The target, a putative endonuclease from Bacteroidota (possibly a single domain), had this sequence: MKLFYVYIVECSDKSYYTGFTSNLDKRIVEHNVGTHDNAYTLKRRPVILKWTEQFTDLNPAIAVEKQIKGWSHKKKRHL

The starting binder was an antibody Fv: VH: EVQLVESGGGLVQPGGSLRLSCAASGFSVKYFGIHWVRQAPGKGLEWVAEFWRFPSLIYYADSVKGRFTISADTSKNTAYLQMNSLRAEDTAVYYCARREPDEGTVDSGDRLKYWGQGTLVTVSS VL: DIQMTQSPSSLSASVGDRVTITCRASQSIDHYLAWYQQKPGKAPKLLIYSASTLQSGVPSRFSGSRSGTDFTLTISSLQPEDFATYYCQQGYDYVLTFGQGTKVEIK

Computed backbone of the complex, before any changes:
């Protein structure tokens, strides 16, 4: 069974980033190593995982990620 | 197409109870937050409550906390607002509403794109 | 709670007029400000979000701007269908709040 993750990280500037992945541990490492040149998190490292939820279906995970992505950082912090 | 339909409003005496329903179509209440917003006759909008099943999240306005309970039945795709210990100041049209998902990099905060037509609750002796 | 103070409470205007409505937040809310239009007997309609982003399907005569905690809704040339009540709403906090509303009336 393949799992999907929606997650929130806190960045070094106290901003919050919402993401989606099938491999959470790897993705957090990628953020902190700086694998992707254009990532929002690249200049805001280190990042700390603050919240995650797992899903068995792709479409609900995408829908939830798009909803939470739009939350203010204050609302994300309270999660 | 996203639609929200409120029902369950009516006349109730002070101290009474009433349960409002918000029937949803075009999306699942399991994965989308539902807000309740009310408007007293001739007055402005007042946010009442927000419910998310997933992630699990519930918030209430101070004016209704302890008296109102928001919930959902995912099998009926319906959200509920249980209103207890009703007061005259709870008289209003009650709307349920849902935010629009963000696309791309814009974080917009909570904004309510989809609204029902409202249901009237009158609390009077 | 974050209070949203909206002004004026009402105004009278003619078709073609430029109309400006302001909303002030009691604390910083960044860009998390939405504007709604409401006609009698109808649910509110989202016009603008993120302070200045026009909702899809909303005419370009509507615009929004921000200066610190002060937010402005502008209608560049008022049309007959624009006579309505307008509300601002902060979406920063987990407890949402609306301004008191501005009624735009025909004169």
């Amino acid at each position: 069974m393949k799992l999907f993750y929606v997650y929130i990280v806190e960045c070094s500037d106290k901003s919050y980033y919402t993401g989606f992945t099938s491999n959470l541990d790897k993705r957090i490492v990628e953020h902190n190593v700086g694998t992707h040149d254009n990532a929002y998190t690249l200049k805001r490292r280190p990042v700390i995982l603050k919240w995650t939820e797992q899903f068995t279906d792709l479409n609900p995970a995408i829908a939830v990620e798009k909803q939470i992505k739009g939350w203010s950082h204050k609302k994300k912090r309270h999660l | 197409e996203v639609q929200l339909v409120e029902s369950g409003g009516g006349l109730v005496q002070p101290g009474g109870s009433l349960r409002l329903s918000c029937a949803a179509s075009g999306f699942s209440v399991k994965y989308f937050g539902i807000h309740w917003v009310r408007q007293a006759p001739g007055k402005g909008l007042e946010w009442v409550a927000e419910f998310w099943r997933f992630p699990s999240l519930i918030y209430y306005a101070d004016s209704v906390k302890g008296r109102f309970t928001i919930s959902a039945d995912t099998s009926k795709n319906t959200a509920y607002l249980q209103m207890n210990s009703l007061r005259a100041e709870d008289t209003a049209v009650y709307y349920c509403a849902r935010r629009e998902p963000d696309e791309g990099t814009v974080d917009s905060g909570d904004r309510l794109k989809y609204w029902g037509q409202g249901t009237l609750v009158t609390v009077s002796s | 709670d974050i209070q949203m103070t909206q002004s004026p409470s009402s105004l009278s205007a003619s078709v073609g007029d430029r109309v400006t409505i302001t909303c002030r937040a009691s604390q910083s809310i960044d860009h998390y400000l939405a504007w709604y239009q409401q006609k009698p007997g109808k649910a509110p309609k989202l016009l603008i979000y993120s302070a200045s982003t026009l909702q899809s399907g909303v005419p370009s005569r509507f615009s929004g701007s921000r200066s610190g905690t002060d937010f402005t809704l502008t209608i560049s040339s008022l049309q007959p269908e624009d006579f309505a009540t307008y509300y601002c709403q902060q979406g920063y906090d987990y407890v949402l709040t609306f301004g008191q509303g501005t009624k735009v009336e025909i004169k």

The site was largely helical and rich in lysine. VH CDR-H1 and CDR-H2 covered a mostly hydrophobic surface including the target's Phe55, Val64 and Trp71. CDR-H3 ran along the target from Lys66 to Gly70, while VL met Ser72, Lys74 and His78.

Numbering is sequential along each chain. Binder residues carry VH or VL, and unprefixed residues are the target's. All structures and binding effects were computed, and none was measured experimentally.

## Round 1: VH 108 and VL 93

Threonine in place of VH Ser108, with glutamine in place of VL Asp93, tended to worsen predicted binding greatly. The serine had formed a backbone hydrogen bond with Gly70, and the aspartate a salt bridge with Lys74. Losing that charge may have mattered, but the variant could not be placed reliably on the target, so the cause remained uncertain.

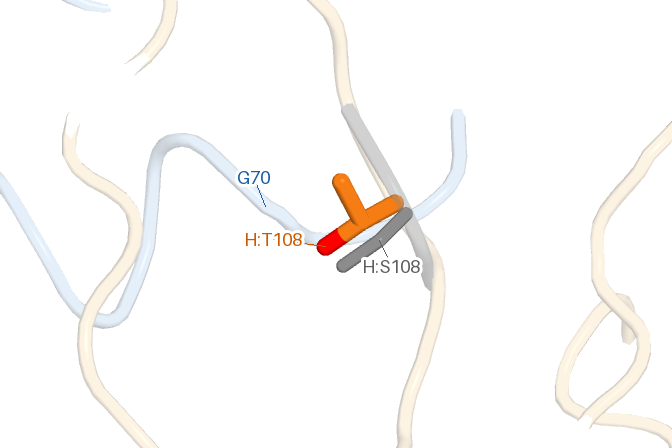
Threonine in place of VH Ser108 beside Gly70, with the old side chain gray, the new one orange and the target blue. Here and below, any dashes link polar atoms that lie close in one sampled model; the text follows the consensus of the predictions, so the two can differ.

## Round 2: VH 54 and VL 92

Introduced together, isoleucine in place of VH Phe54 and aspartate in place of VL Tyr92 were a predicted improvement, and became the running best. The isoleucine kept contact with Glu53 but left Phe55. The aspartate retained a backbone hydrogen bond to Ser72 and took over the Lys74 salt bridge from VL Asp93. An acid plausibly suited this lysine better than an aromatic ring, though neither mutation was tested alone.

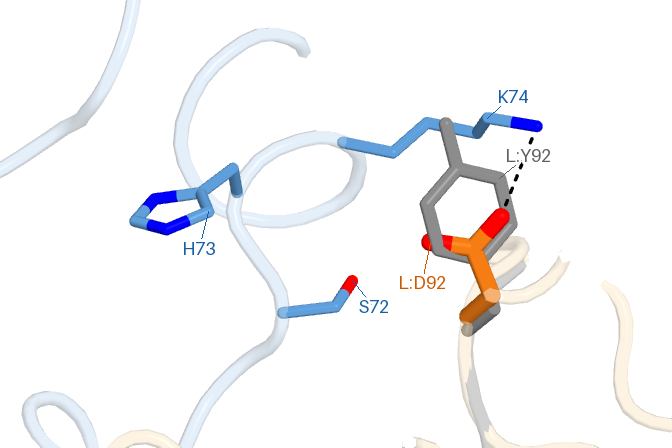
Aspartate in place of VL Tyr92, with Ser72, His73 and Lys74.

## Round 3: VH 107 and 108

It seemed that glutamate in place of VH Asp107 and valine in place of VH Ser108 left predicted affinity higher, and both were carried forward. The aspartate had only grazed the target, whereas the longer glutamate lay against Trp71 and His73 and formed a salt bridge with Lys76. Valine kept the backbone bond to Gly70 and also packed against it. Since valine branches as threonine does, branching alone was unlikely to explain round 1.

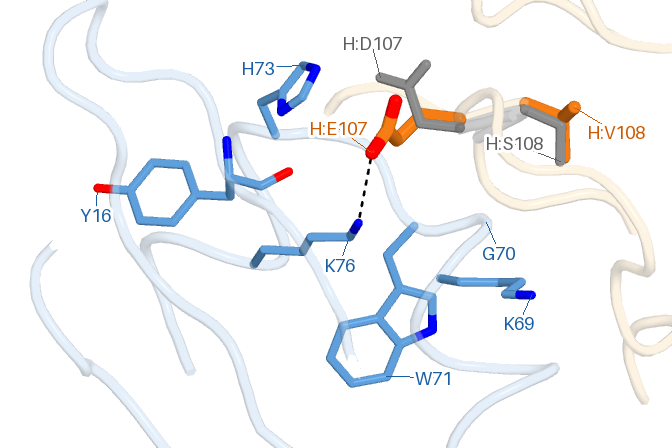
Glutamate in place of VH Asp107 and valine in place of VH Ser108, with Gly70, Trp71, His73 and Lys76.

## Round 4: VH 32 and VL 28

Tyrosine in place of VH Phe32, with phenylalanine in place of VL Ser28, made modelled binding much worse. The CDR-H1 ring kept Gln67 but lost Ala63, and neighbouring contacts with Gln67 were rearranged. Neither residue at VL 28 touched the target consistently. These changes did not readily explain so large a decline.

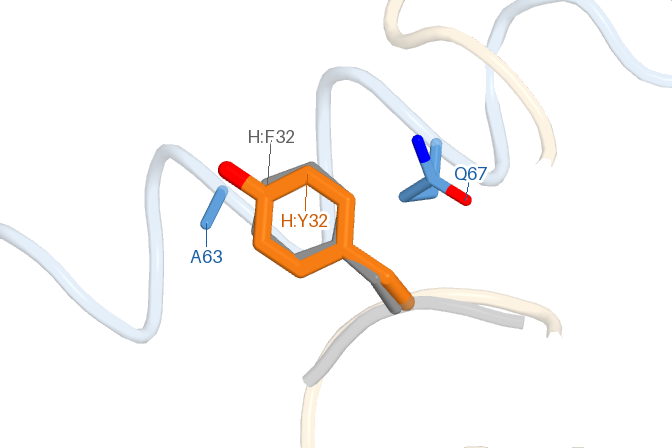
Tyrosine in place of VH Phe32, with Ala63 and Gln67.

## Round 5: VH 54 and 59

Threonine in place of VH Ile54 and histidine in place of VH Tyr59 were a setback for predicted binding. Threonine still met Glu53 and Phe55, which the isoleucine also reached in the running best, and added Val64. Histidine lost the tyrosine's faint contact with His78 and Leu79. Smaller, more polar side chains may have suited this largely hydrophobic surface less well.

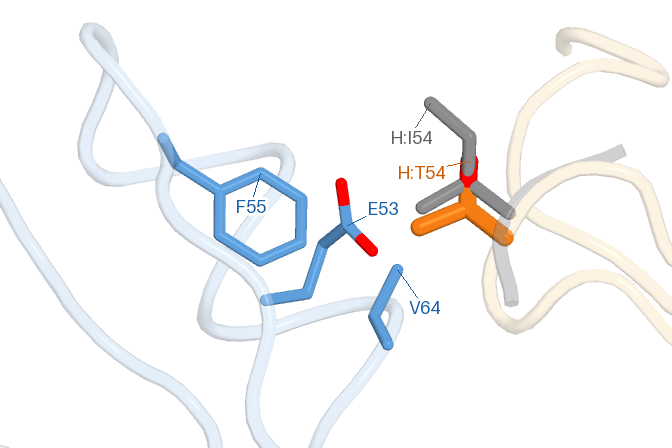
Threonine in place of VH Ile54, with Glu53, Phe55 and Val64.

## Round 6: VH 107 and VL 32

Threonine in place of VH Glu107 and leucine in place of VL Tyr32 appeared to leave computed affinity about where it was, and were not kept. Threonine gave up the Lys76 salt bridge and only brushed the target, while leucine rested on Ser72 as tyrosine had. The bridge therefore seemed dispensable, although new contacts from VH Arg99 to Gly70 and Trp71 may have compensated.

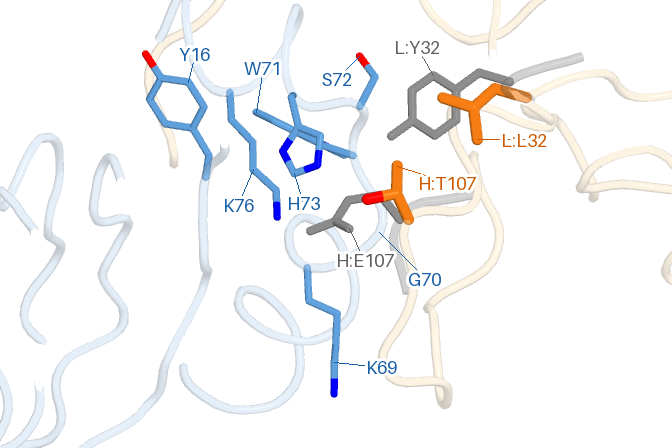
Threonine in place of VH Glu107 and leucine in place of VL Tyr32, with Trp71, Ser72, His73 and Lys76.

## Round 7: VH 102 and VL 92

Glycine in place of VH Asp102, with leucine in place of VL Asp92, worsened predicted binding sharply. Glycine lost the aspartate's hydrogen bonds to the backbone of Lys66 and Gly70, and may have loosened CDR-H3. Leucine kept the backbone bond to Ser72 but could not pair with Lys74, which returned to VL Asp93. Removing both acids from a basic site was a plausible cause.

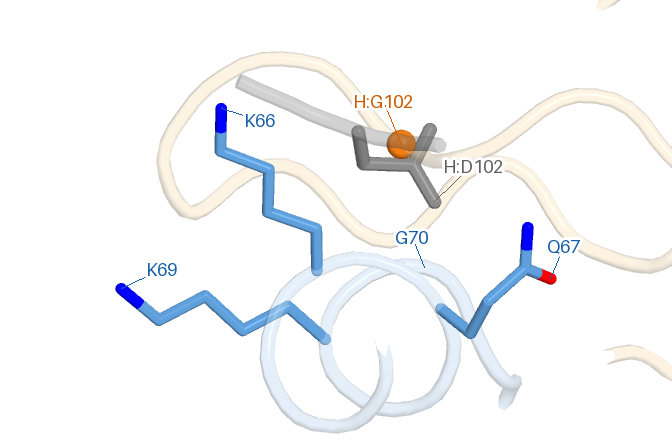
Glycine in place of VH Asp102, with Lys66, Gln67, Lys69 and Gly70.

## Round 8: VH 101 and VL 95

Valine in place of VH Pro101 and proline in place of VL Val95 improved modelled binding, giving a new running best. Valine stayed against Lys66 but left Gln67. Nearby, VH Arg99 gained packing and a hydrogen bond at Gly70, while VH Asp102 lost its backbone bond to Lys66. VL 95 made no lasting contact before or after, so any benefit there was presumably indirect, perhaps through stiffening CDR-L3.

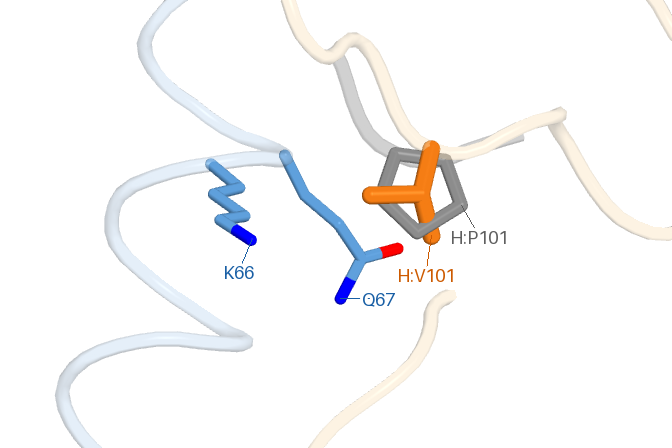
Valine in place of VH Pro101, with Lys66 and Gln67.

## Round 9: VH 57 and 101

Arginine in place of VH Leu57 and alanine in place of VH Val101 left expected affinity lower. Arginine kept Trp71 and Leu79 but lost His78, and alanine was left just skimming Lys66 and Gln67. Reduced packing and extra positive charge near a basic helix may have outweighed the backbone hydrogen bonds that CDR-H3 gained.

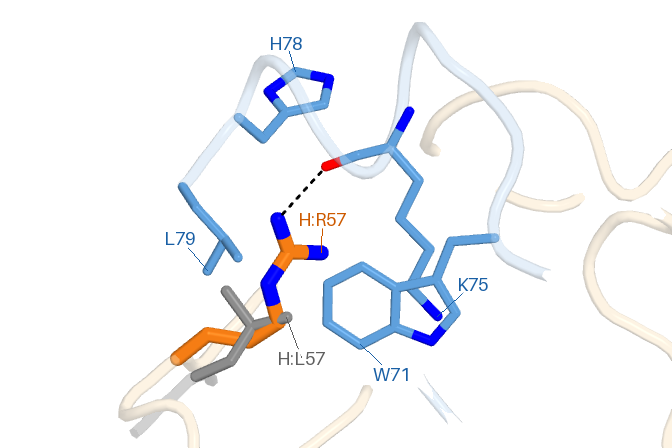
Arginine in place of VH Leu57, with Trp71, Lys75, His78 and Leu79.

## Round 10: VH 33 and 109

Arginine in place of VH Gly33, with proline in place of VH Gly109, tended to make predicted binding far worse. VH Gly33 had made no persistent contact, but VH Gly109 had bonded backbone to backbone with Gly70. Proline lacks an amide hydrogen and restricts the chain, which could have disrupted that pairing, though no dependable pose emerged to show it.

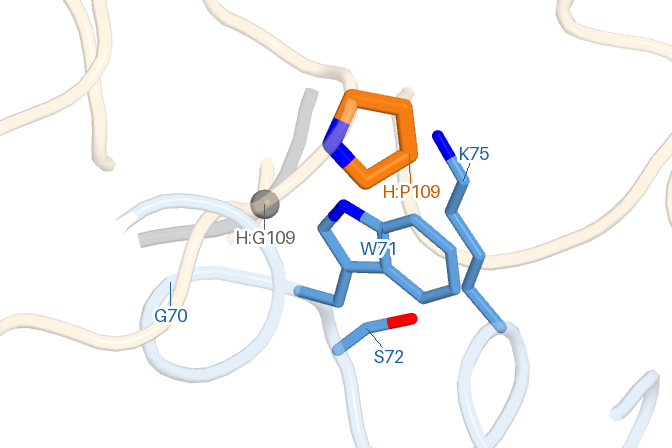
Proline in place of VH Gly109, laid onto the earlier design's pose, with Gly70, Trp71, Ser72 and Lys75.

## Round 11: Serine and threonine at VH 33 and 109

Serine in place of VH Gly33 and threonine in place of VH Gly109 were a large predicted setback. Serine only grazed Gln67, and threonine lost the bond to Gly70. VH Arg99 also left Gly70, and the salt bridge from VH Glu50 to Lys75 disappeared. Even modest side chains apparently disturbed this region, though either mutation could have been responsible.

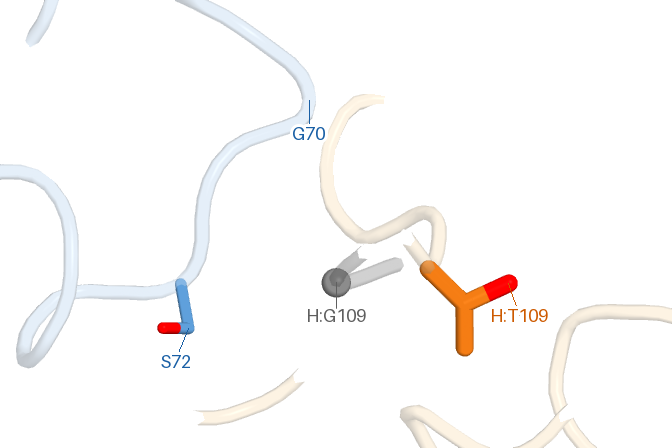
Threonine in place of VH Gly109, with Gly70 and Ser72.

## Round 12: VH 30 and 32

Arginine in place of VH Lys30 and tyrosine in place of VH Phe32 seemed to leave predicted affinity unchanged, and the running best stood. VH 30 remained out of regular contact, and tyrosine now met both Ala63 and Gln67, as phenylalanine did. This suggested that the decline in round 4 owed more to VL Phe28, or to that earlier background, than to the added hydroxyl.

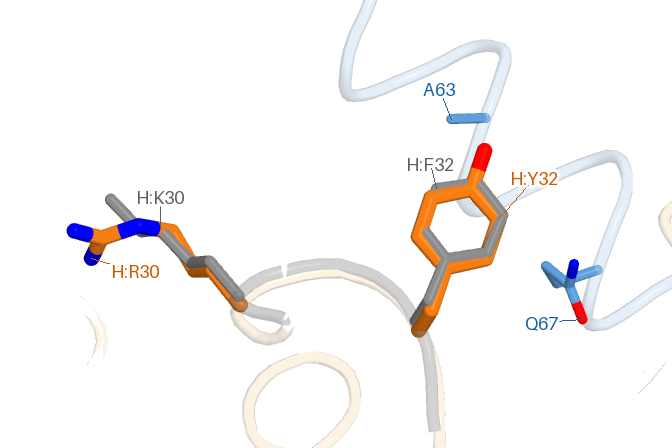
Tyrosine in place of VH Phe32 and arginine in place of VH Lys30, with Ala63 and Gln67.

## Round 13: VH 105 and 109

Tyrosine in place of both VH Thr105 and VH Gly109 greatly weakened modelled binding. VH 105 lost its slight contact with Lys69, VH 109 lost its backbone bond to Gly70, and VH Arg99 again withdrew from Gly70. Every replacement of VH Gly109 had now accompanied a large decline, each with a partner mutation, suggesting that close approach required glycine's small size or backbone freedom.

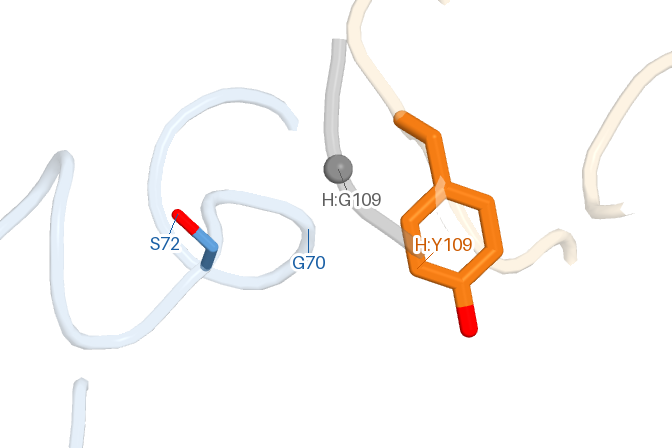
Tyrosine in place of VH Gly109, with Gly70 and Ser72.

## Round 14: VH 101 and 107

Proline in place of VH Val101 and aspartate in place of VH Glu107, both reversions, were a neutral change for predicted binding and were not adopted. Proline met Gln67 instead of Lys66, and aspartate lay against Gly70 without reaching Lys76. The gains of rounds 3 and 8 may therefore have owed more to VH Val108 and VL Pro95, though neither was isolated.

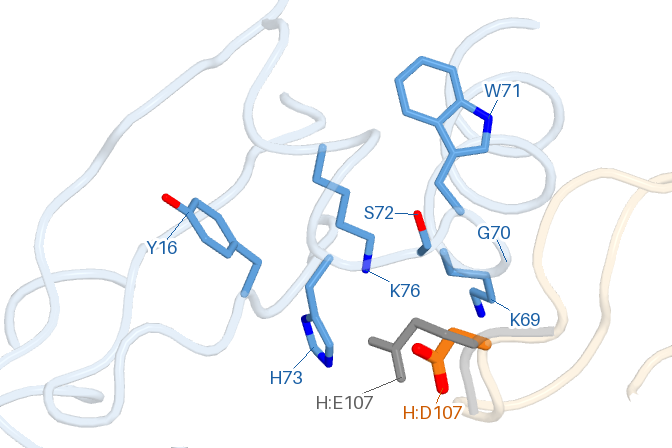
Aspartate in place of VH Glu107, with Gly70, Trp71, Ser72 and Lys76.

## Round 15: VH 31 and 103

Phenylalanine in place of VH Tyr31 and glutamine in place of VH Glu103 left computed affinity much as it was, so the running best remained. Phenylalanine preserved the packing on Phe55, Pro60 and Val64, implying that the hydroxyl added little. Glutamine lost the Lys66 salt bridge at little apparent cost, as can happen when such pairs compete with water.

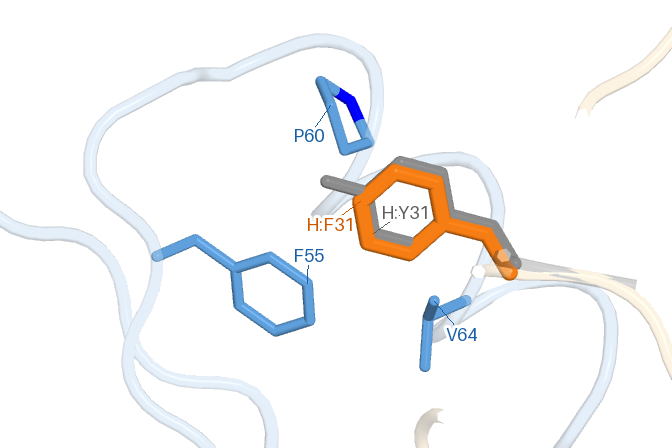
Phenylalanine in place of VH Tyr31, with Phe55, Pro60 and Val64.

## Round 16: VH 52 and 103

Arginine in place of VH Trp52, with threonine in place of VH Glu103, made predicted binding far worse. The tryptophan's packing on Gln67 and Trp71 vanished, the binder shifted, and VH Pro55 also left Trp71. Threonine lost the Lys66 bridge and merely brushed Pro60. Because that bridge had seemed expendable in round 15, exchanging the large aromatic ring for a positive charge was the likelier cause.

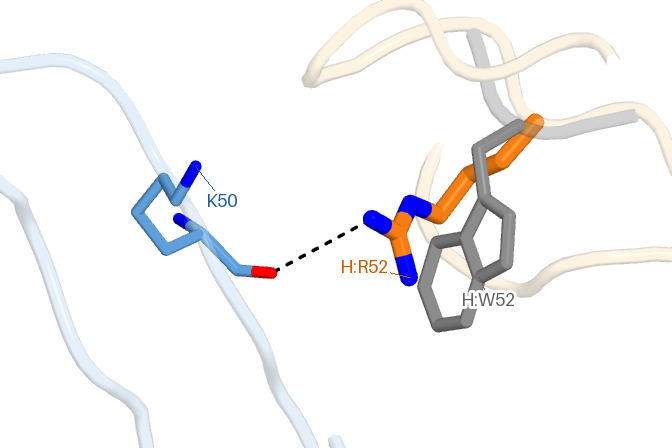
Arginine in place of VH Trp52, with the old binder laid onto the new pose and the target's Lys50 drawn.

## The resulting design

The best design overall came from round 8: VH: EVQLVESGGGLVQPGGSLRLSCAASGFSVKYFGIHWVRQAPGKGLEWVAEFWRIPSLIYYADSVKGRFTISADTSKNTAYLQMNSLRAEDTAVYYCARREVDEGTVEVGDRLKYWGQGTLVTVSS VL: DIQMTQSPSSLSASVGDRVTITCRASQSIDHYLAWYQQKPGKAPKLLIYSASTLQSGVPSRFSGSRSGTDFTLTISSLQPEDFATYYCQQGDDYPLTFGQGTKVEIK

It carried VH Ile54, Val101, Glu107 and Val108, with VL Asp92 and Pro95. Its predicted binding was far better than that of the starting design, and its interface was modelled with moderate confidence.

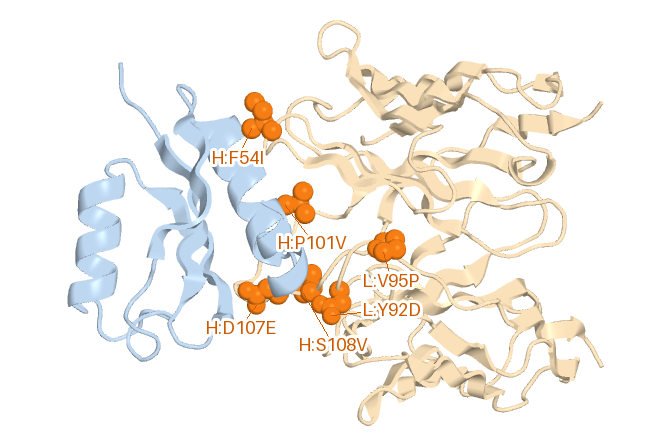
The final complex, with the target pale blue, the binder pale orange and side chains differing from the start as orange spheres.

The predictions favored a close fit of CDR-H3 against Gly70, with valine at VH 108, glycine at VH 109 and arginine at VH 99. They also favored hydrophobic cover for Trp71 and its surroundings from VH Trp52, Ile54, Pro55 and Leu57, with aromatic rings at VH 31 and 32. Acids suited the lysines, notably VL Asp92 beside Lys74 and VH Glu50 and Asp110 beside Lys75, and the better designs retained VH Asp102 and VL Asp93. The salt bridges to Lys66 and Lys76 appeared optional.

Since mutations always came in pairs, individual preferences remained inferences. On that basis, the predictions favored avoiding side chains at VH 33 and 109, arginine in the hydrophobic face of CDR-H2, and the loss of acids near Lys74.